The target is a TlpA family protein disulfide reductase from Aureispira.

Target sequence: MLNRLYLILILPILFLSCENTNQTAEEPTESVEVSNITRIPDEMIDEDGIKVGLYSYEAFKSYLEAENDTIYVVNFWATWCKPCVEELPSFEQLYQNYKDKKVRLILVSLDFEKKIESKLIPFMNENKLKGEVLVLKQKGMNDWIDKIDPSWSGALPATMIYNKDKRAFFEQSFDYKELEATLQEFL

Starting minibinder: MSYDLPPEEAERVRRALELLDDDEDGEMYYAEVEGRPVYYFRFGGRIYFSRNVLLAYDILEEVLRRQ

Backbone model:
């Protein structure tokens, strides 16, 4: 009598089935890059879900060579550099206020490679840094500091601001008002 | 020891840095001496320093490699 397994006509439904889950989402994966320039680090260090690229000068220099209307704010700093750390909130505030106006913040750390996991990444996490952080290797560097800017004495903090039309280099600390006034000359 | 300062300035900087006591060997530190930045580290009972951060790191790398 197993044949009486009626095909239940009442199978309505289906609907709402919501299995919804369906589809799978595709992720909205992209951050919208303000610039189309992608840089490939020599190494990538991943700790606690935070990823930091480690760059030789040769891999890094293309960050300074963009030829578009985006304004690149390139800040040289380190976690052990007290005035560097004290000015970071001004740079982060600038980035938040101008991210929709083709401004890109690049925070170039000079922390020692062996200190990236123990010092830099914890610092980034604790301070909630939203600018792009990368590490520039110091190996062999006496030769390339002038290539970044011939006026640079090697003091920290230092900041380069540029777009395709102009470039300026600043060996100084900034507060927000000074930094914003400086940025306005590039807008 | 400094490679980038005149000897008289280097000696004044070294004396100022000797008064600081919060150092671990092989760690980079920041100070201001005579109103200007100095980047320094200690190793083996000596102080190494420069007003150029990249040169200070080059010295650190050389010192560590000689172990």
């Amino acid at each position: 009598m197993l044949n009486r397994l009626y095909l239940i006509l009442i199978l309505p439904i289906l609907f709402l089935s919501c299995e919804n889950t369906n589809q799978t989402a595709e992720e909205p994966t992209e951050s919208v890059e303000v610039s189309n320039i992608t840089r490939i680090p020599d190494e990538m260090i991943d700790e606690d879900g935070i990823k930091v690229g480690l760059y030789s000068y040769e891999a890094f220099k293309s960050y300074l060579e963009a030829e578009n209307d985006t304004i690149y704010v390139v800040n040289f700093w380190a976690t052990w550099c007290k005035p560097c750390v004290e000015e970071l909130p001004s740079f982060e505030q600038l980035y938040q206020n101008y991210k929709d106006k083709k401004v890109r913040l690049i925070l170039v750390s000079l922390d020692f490679e062996k200190k990236i996991e123990s010092k830099l990444i914890p610092f980034m996490n604790e301070n909630k840094l939203k600018g792009e952080v990368l590490v520039l290797k110091q190996k062999g560097m006496n030769d390339w500091i002038d290539k970044i800017d011939p006026s640079w004495s090697g003091a920290l903090p230092a900041t380069m601001i540029y777009n395709k039309d102009k470039r300026a280099f600043f060996e100084q600390s900034f507060d927000y008002k000074e930094l914003e006034a400086t940025l306005q000359e590039f807008l | 020891m400094s490679y980038d300062l005149p000897p008289e300035e280097a000696e004044r900087v070294r004396r100022a840095l000797e008064l600081l006591d919060d150092d671990e060997d092989g760690e980079m530190y920041y100070a201001e001496v005579e109103g200007r930045p100095v980047y320094y580290f200690r190793f083996g009972g000596r102080i190494y320093f420069s007003r150029n951060v990249l040169l200070a790191y080059d010295i650190l790398e050389e010192v560590l490699r000689r172990q």

All structures and binding outcomes here are computed predictions, with nothing measured in the lab.

Trial 1 is L54F, which appears in the prediction to be highly beneficial to binding. L54, on the binder's second helix, rests against target M141, W144 and I145. The phenylalanine keeps M141 and I145, gives up W144, and adds target L110, N142, W152 and G154. The larger ring probably fills a mostly hydrophobic pocket that leucine only partly occupies. This variant becomes the template, the best design so far and the one that further edits are made on.

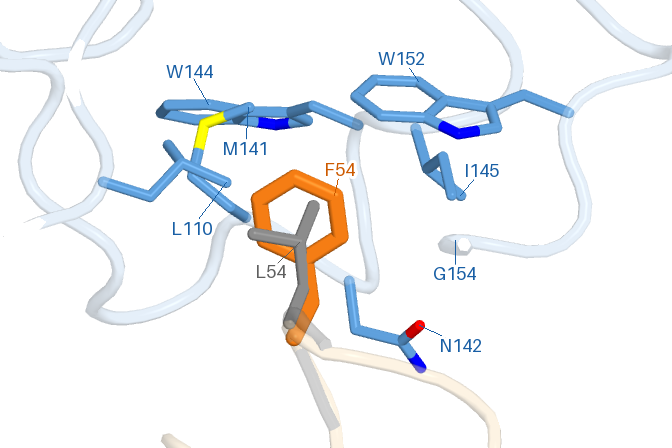
L54F, with the old side chain in gray, the new one in orange, and target residues including L110, M141, I145 and W152 in blue. These views use one predicted model apiece and draw its polar contacts as dashes; the description keeps to bonds found in a majority of the models.

Trial 2 is Y39W, and the variant's affinity is estimated to be far lower than the template's. On the binder's second strand, Y39 lies against target W80, A155 and L156 and hydrogen bonds to the L156 backbone. The tryptophan variant has no reliable predicted pose, so there are no new contacts to inspect. The indole may be too bulky for this spot.

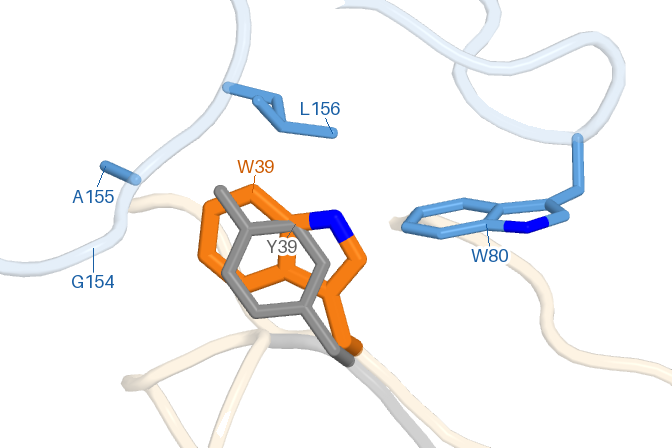
Y39W beside target W80, A155 and L156.

Trial 3 combines Y39F/G44D, which should, by prediction, make binding tighter. F39 loses the hydrogen bond but stays against target W80, A155 and L156, and binder P37 now meets A155 too. Position 44, in a binder loop, makes no consistent contact before or after. A plain phenyl ring may suit this nonpolar patch better, though neither edit is tested alone. Both go into the template.

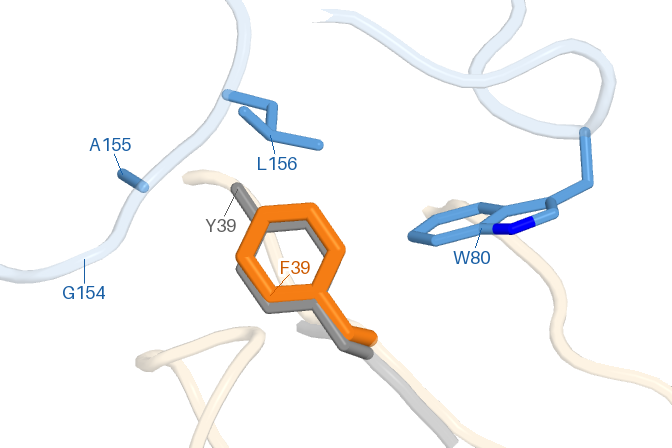
Y39F beside target W80, A155 and L156.

Trial 4, Y30W/N52Q, appears strongly detrimental to modelled binding. In the template, Y30 on the first strand covers target W80, C81 and P83, while loop residue N52 sits against target G154. The variant cannot be placed with confidence. Both side chains grow, so either could be crowding the interface.

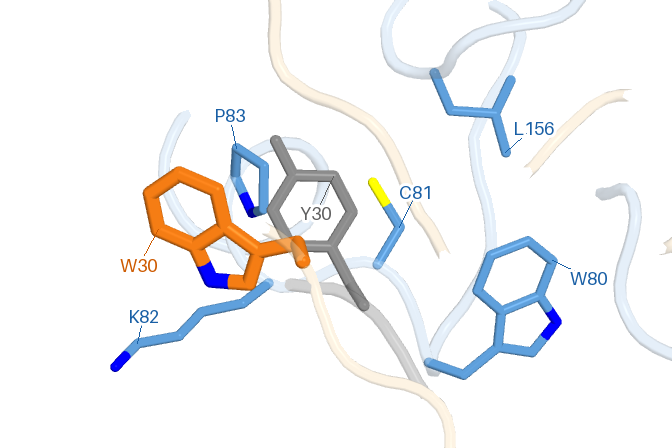
Y30W with target W80, C81 and P83.

Trial 5 is F39Y/N52A, with an estimated affinity far below the template's. The restored tyrosine regains its hydrogen bond to the backbone of target L156 but no longer packs against that residue. A52 only grazes target S153 and G154, where asparagine sat firmly against G154. Elsewhere, binder P37 leaves target A155, and binder E27 gains packing with target K115. The recovered hydrogen bond evidently does not make up for the losses, but the two edits cannot be separated here.

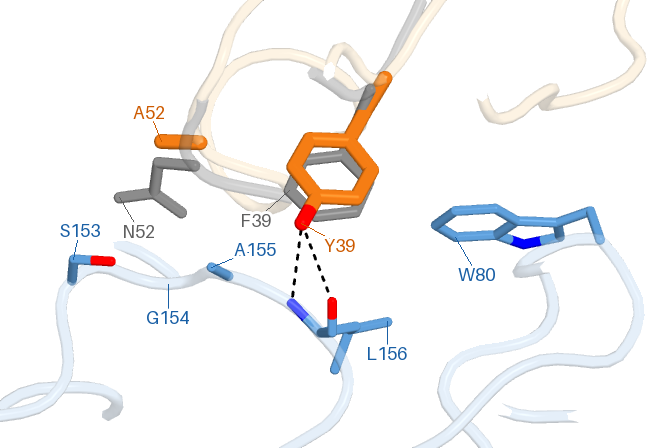
F39Y/N52A with target W80, S153, G154, A155 and L156.

Trial 6 adds N52Q alone, which is expected to make binding much weaker. The template's contact between N52 and target G154 gives way to an uncertain pose. One extra methylene is enough, suggesting that the amide has to sit at a precise distance. This edit could account for trial 4 by itself, leaving the effect of Y30W unknown.

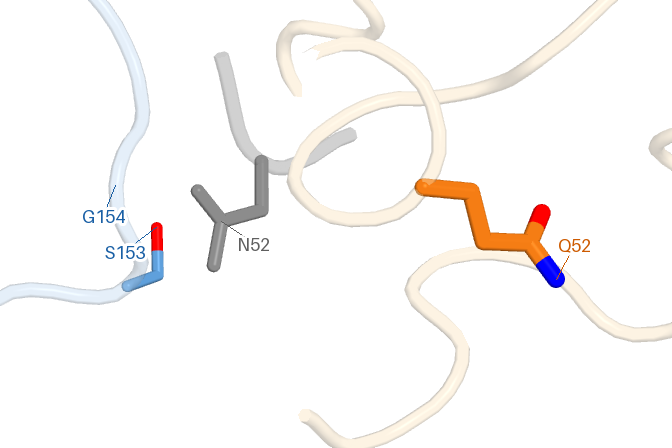
N52Q, laid onto the template's pose, near target S153 and G154.

Trial 7, N52L, appears very damaging to predicted binding. Leucine is close to asparagine in size and branching, yet putting it next to target G154 leaves no dependable model of the complex. That hints that the binder loop needs asparagine's polarity as well as its length.

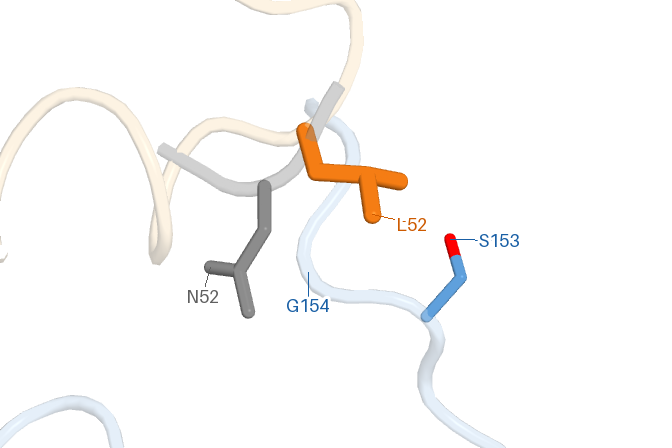
N52L near target S153 and G154.

Trial 8 is F54I, and affinity is estimated to fall far short of the template's. In the current template, F54 reaches target L110, Q138, M141, I145, W152 and G154. Isoleucine touches only M141, N142 and I145. Like the original leucine, it misses L110 and W152, which supports the idea that this pocket needs the reach of an aromatic ring.

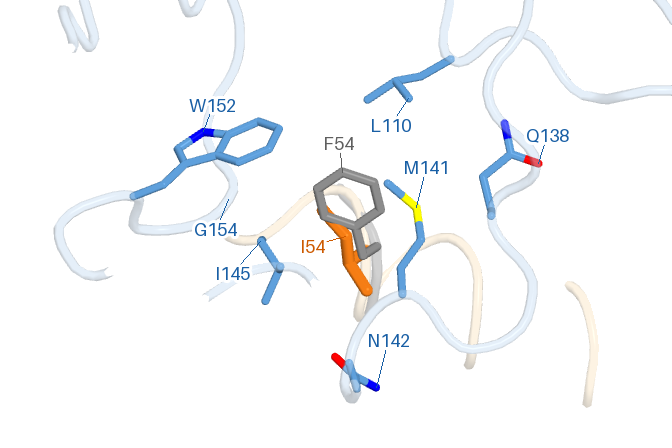
F54I among target L110, M141, I145 and W152.

Trial 9 adds V53F/E61I to the binder's second helix, and predicted binding becomes much weaker. V53 nestles against target W80 and L156 and makes a backbone-to-backbone hydrogen bond with G154, whereas E61 only brushes target F112 and K139. No trustworthy pose emerges for the variant. A ring at 53 might push the two backbones apart, but E61I could also contribute.

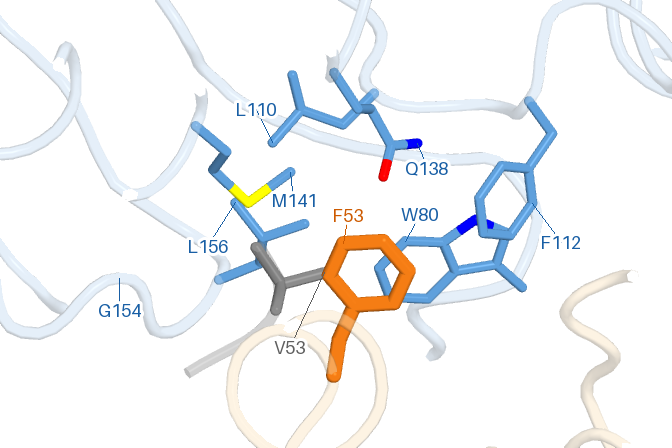
V53F with target W80, L110, G154 and L156.

Trial 10, E27D, appears inconsequential for computed binding. Glutamate and aspartate both form a salt bridge from this binder loop to target K115. The flexible lysine probably accommodates the shorter acid. The template keeps E27.

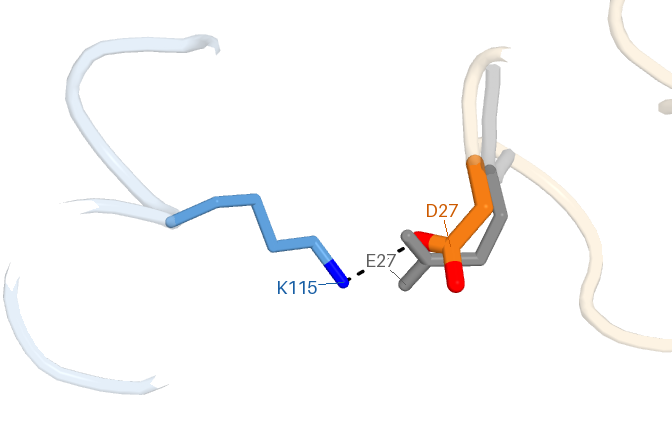
E27D opposite target K115.

Trial 11 is Y57R/E61R, whose estimated affinity is lower than the template's. Y57, on the binder's second helix, contacts target W80, F112 and Q138 and hydrogen bonds to W80 and the L110 backbone. R57 lies along target L110, F112 and Q138 and bonds to the L136 backbone instead, losing W80 altogether. R61 settles against target Q138 and K139, where glutamate was hardly engaged, and binder V53 and L60 pick up target L110 and F112, respectively. These gains may not replace the tyrosine's hold on W80, although neither edit is isolated.

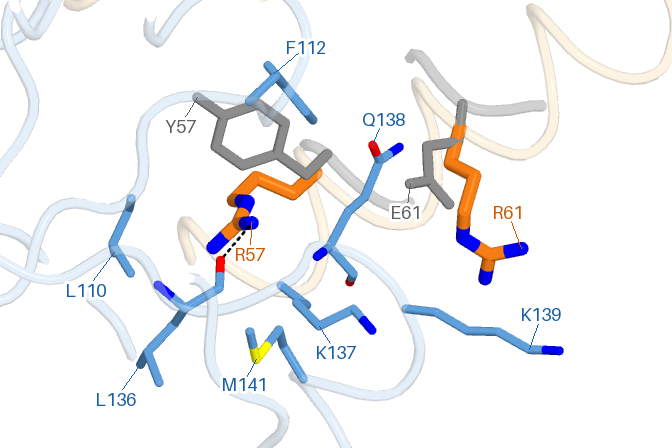
Y57R/E61R with target L110, F112, L136, Q138 and K139.

Trial 12 adds F39D, which is predicted to weaken binding greatly. The ring that lay against target W80, A155 and L156 is gone, and the binder's placement becomes uncertain. A short, charged side chain probably leaves this nonpolar patch unfilled and is costly to bury.

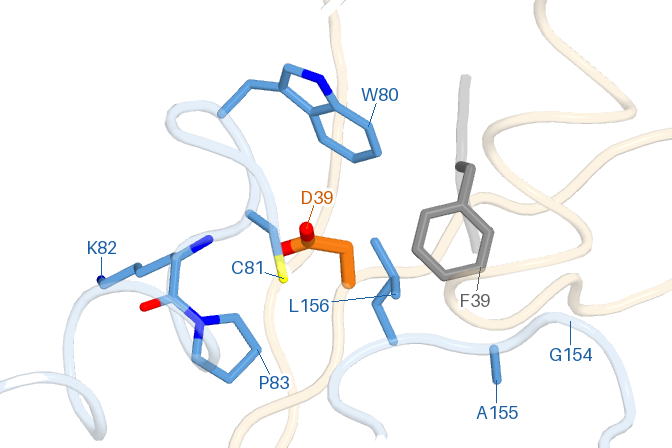
F39D, laid onto the template's pose, near target W80, A155 and L156.

Trial 13, N52G/D58T, appears highly detrimental to modelled binding. Glycine removes the side chain that meets target G154 and may loosen the binder loop. D58, on the second helix, only skims target Q138 and N142 in the template. The variant has no convincing pose, but the result fits the other replacements of N52.

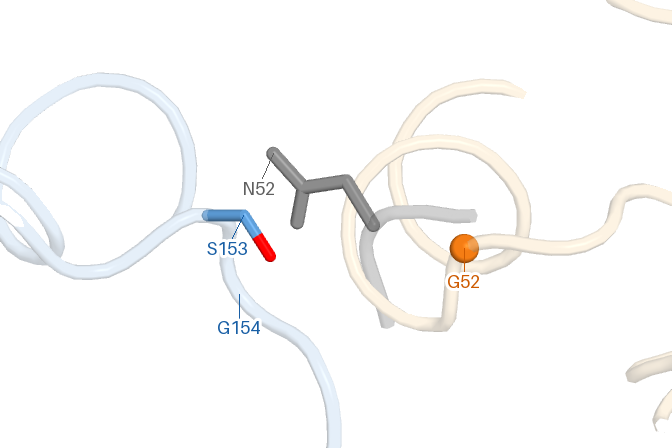
N52G near target S153 and G154.

Trial 14 is D58T alone, with affinity estimated below the template's. The threonine keeps a faint contact with target N142 and loses the one with Q138, while binder P37 comes away from target A155. These small changes do not clearly explain the drop, though a beta-branched residue may sit poorly in the helix. The loss is smaller than in trial 13, implying that N52G adds harm there.

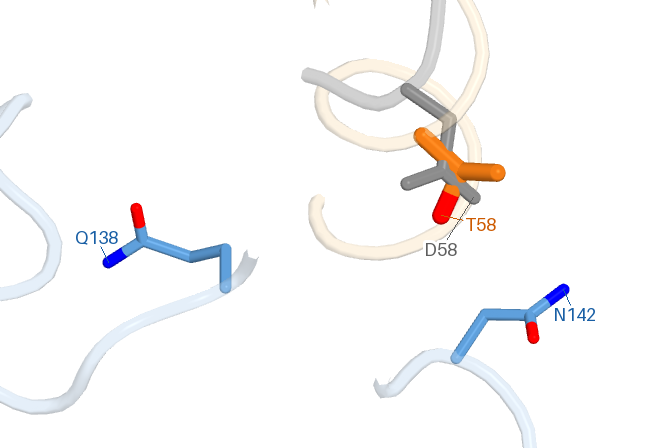
D58T beside target Q138 and N142.

Trial 15 adds Y30F/L64V, which should leave predicted binding about the same. F30 covers target W80, C81 and P83 just as tyrosine does, and position 64 on the binder's second helix has no persistent contact either way. Binder F54 loses touch with target G154. The hydroxyl at 30 seems dispensable, with the caveat that the edits are paired. The template stays as it is.

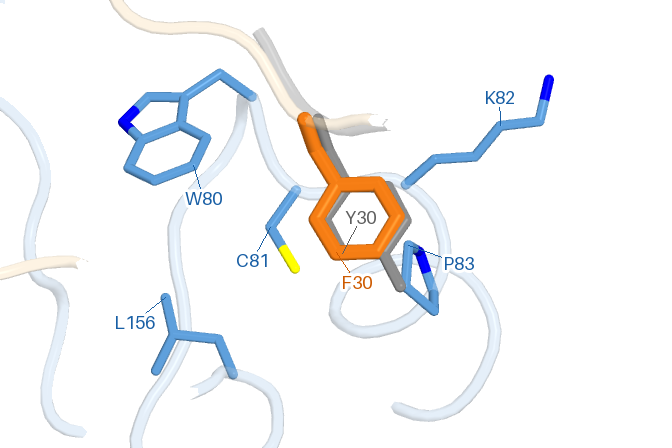
Y30F with target W80, C81 and P83.

The best design overall is the trial 3 variant, carrying Y39F/G44D/L54F. It is predicted to bind far better than the starting design, and its interface is modelled with confidence.

Final sequence: MSYDLPPEEAERVRRALELLDDDEDGEMYYAEVEGRPVFYFRFDGRIYFSRNVFLAYDILEEVLRRQ

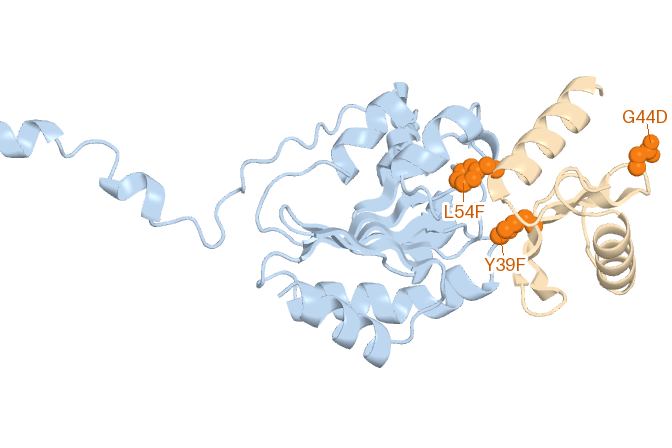
The final complex, with the target in pale blue, the binder in pale orange, and the Y39F/G44D/L54F side chains as orange spheres.

Against this target, the predictions favor a binder that surrounds target W80 with nonpolar side chains and fills the pocket lined by L110, M141, I145 and W152. Binder position 54 does best with phenylalanine in that pocket, well ahead of leucine or isoleucine. Position 39 favors a single aromatic ring against target W80, A155 and L156, with phenylalanine preferred to tyrosine, at least alongside G44D. Position 52 favors asparagine next to target G154, since every variant that replaces it fares far worse.

Binder V53, with its backbone hydrogen bond to target G154, and Y57, with its hydrogen bonds to target W80 and L110, are worth keeping, though each is changed only in a paired edit. Binder M28 and P37 add contacts with target W80 and A155, respectively, but are untested. There is some freedom at binder position 30, which accepts tyrosine or phenylalanine, and at 27, where either acid pairs with target K115. The predictions argue against tryptophan or aspartate at 39, glutamine or leucine at 52, smaller aliphatic residues at 54, threonine at 58, and the pairs V53F/E61I and Y57R/E61R.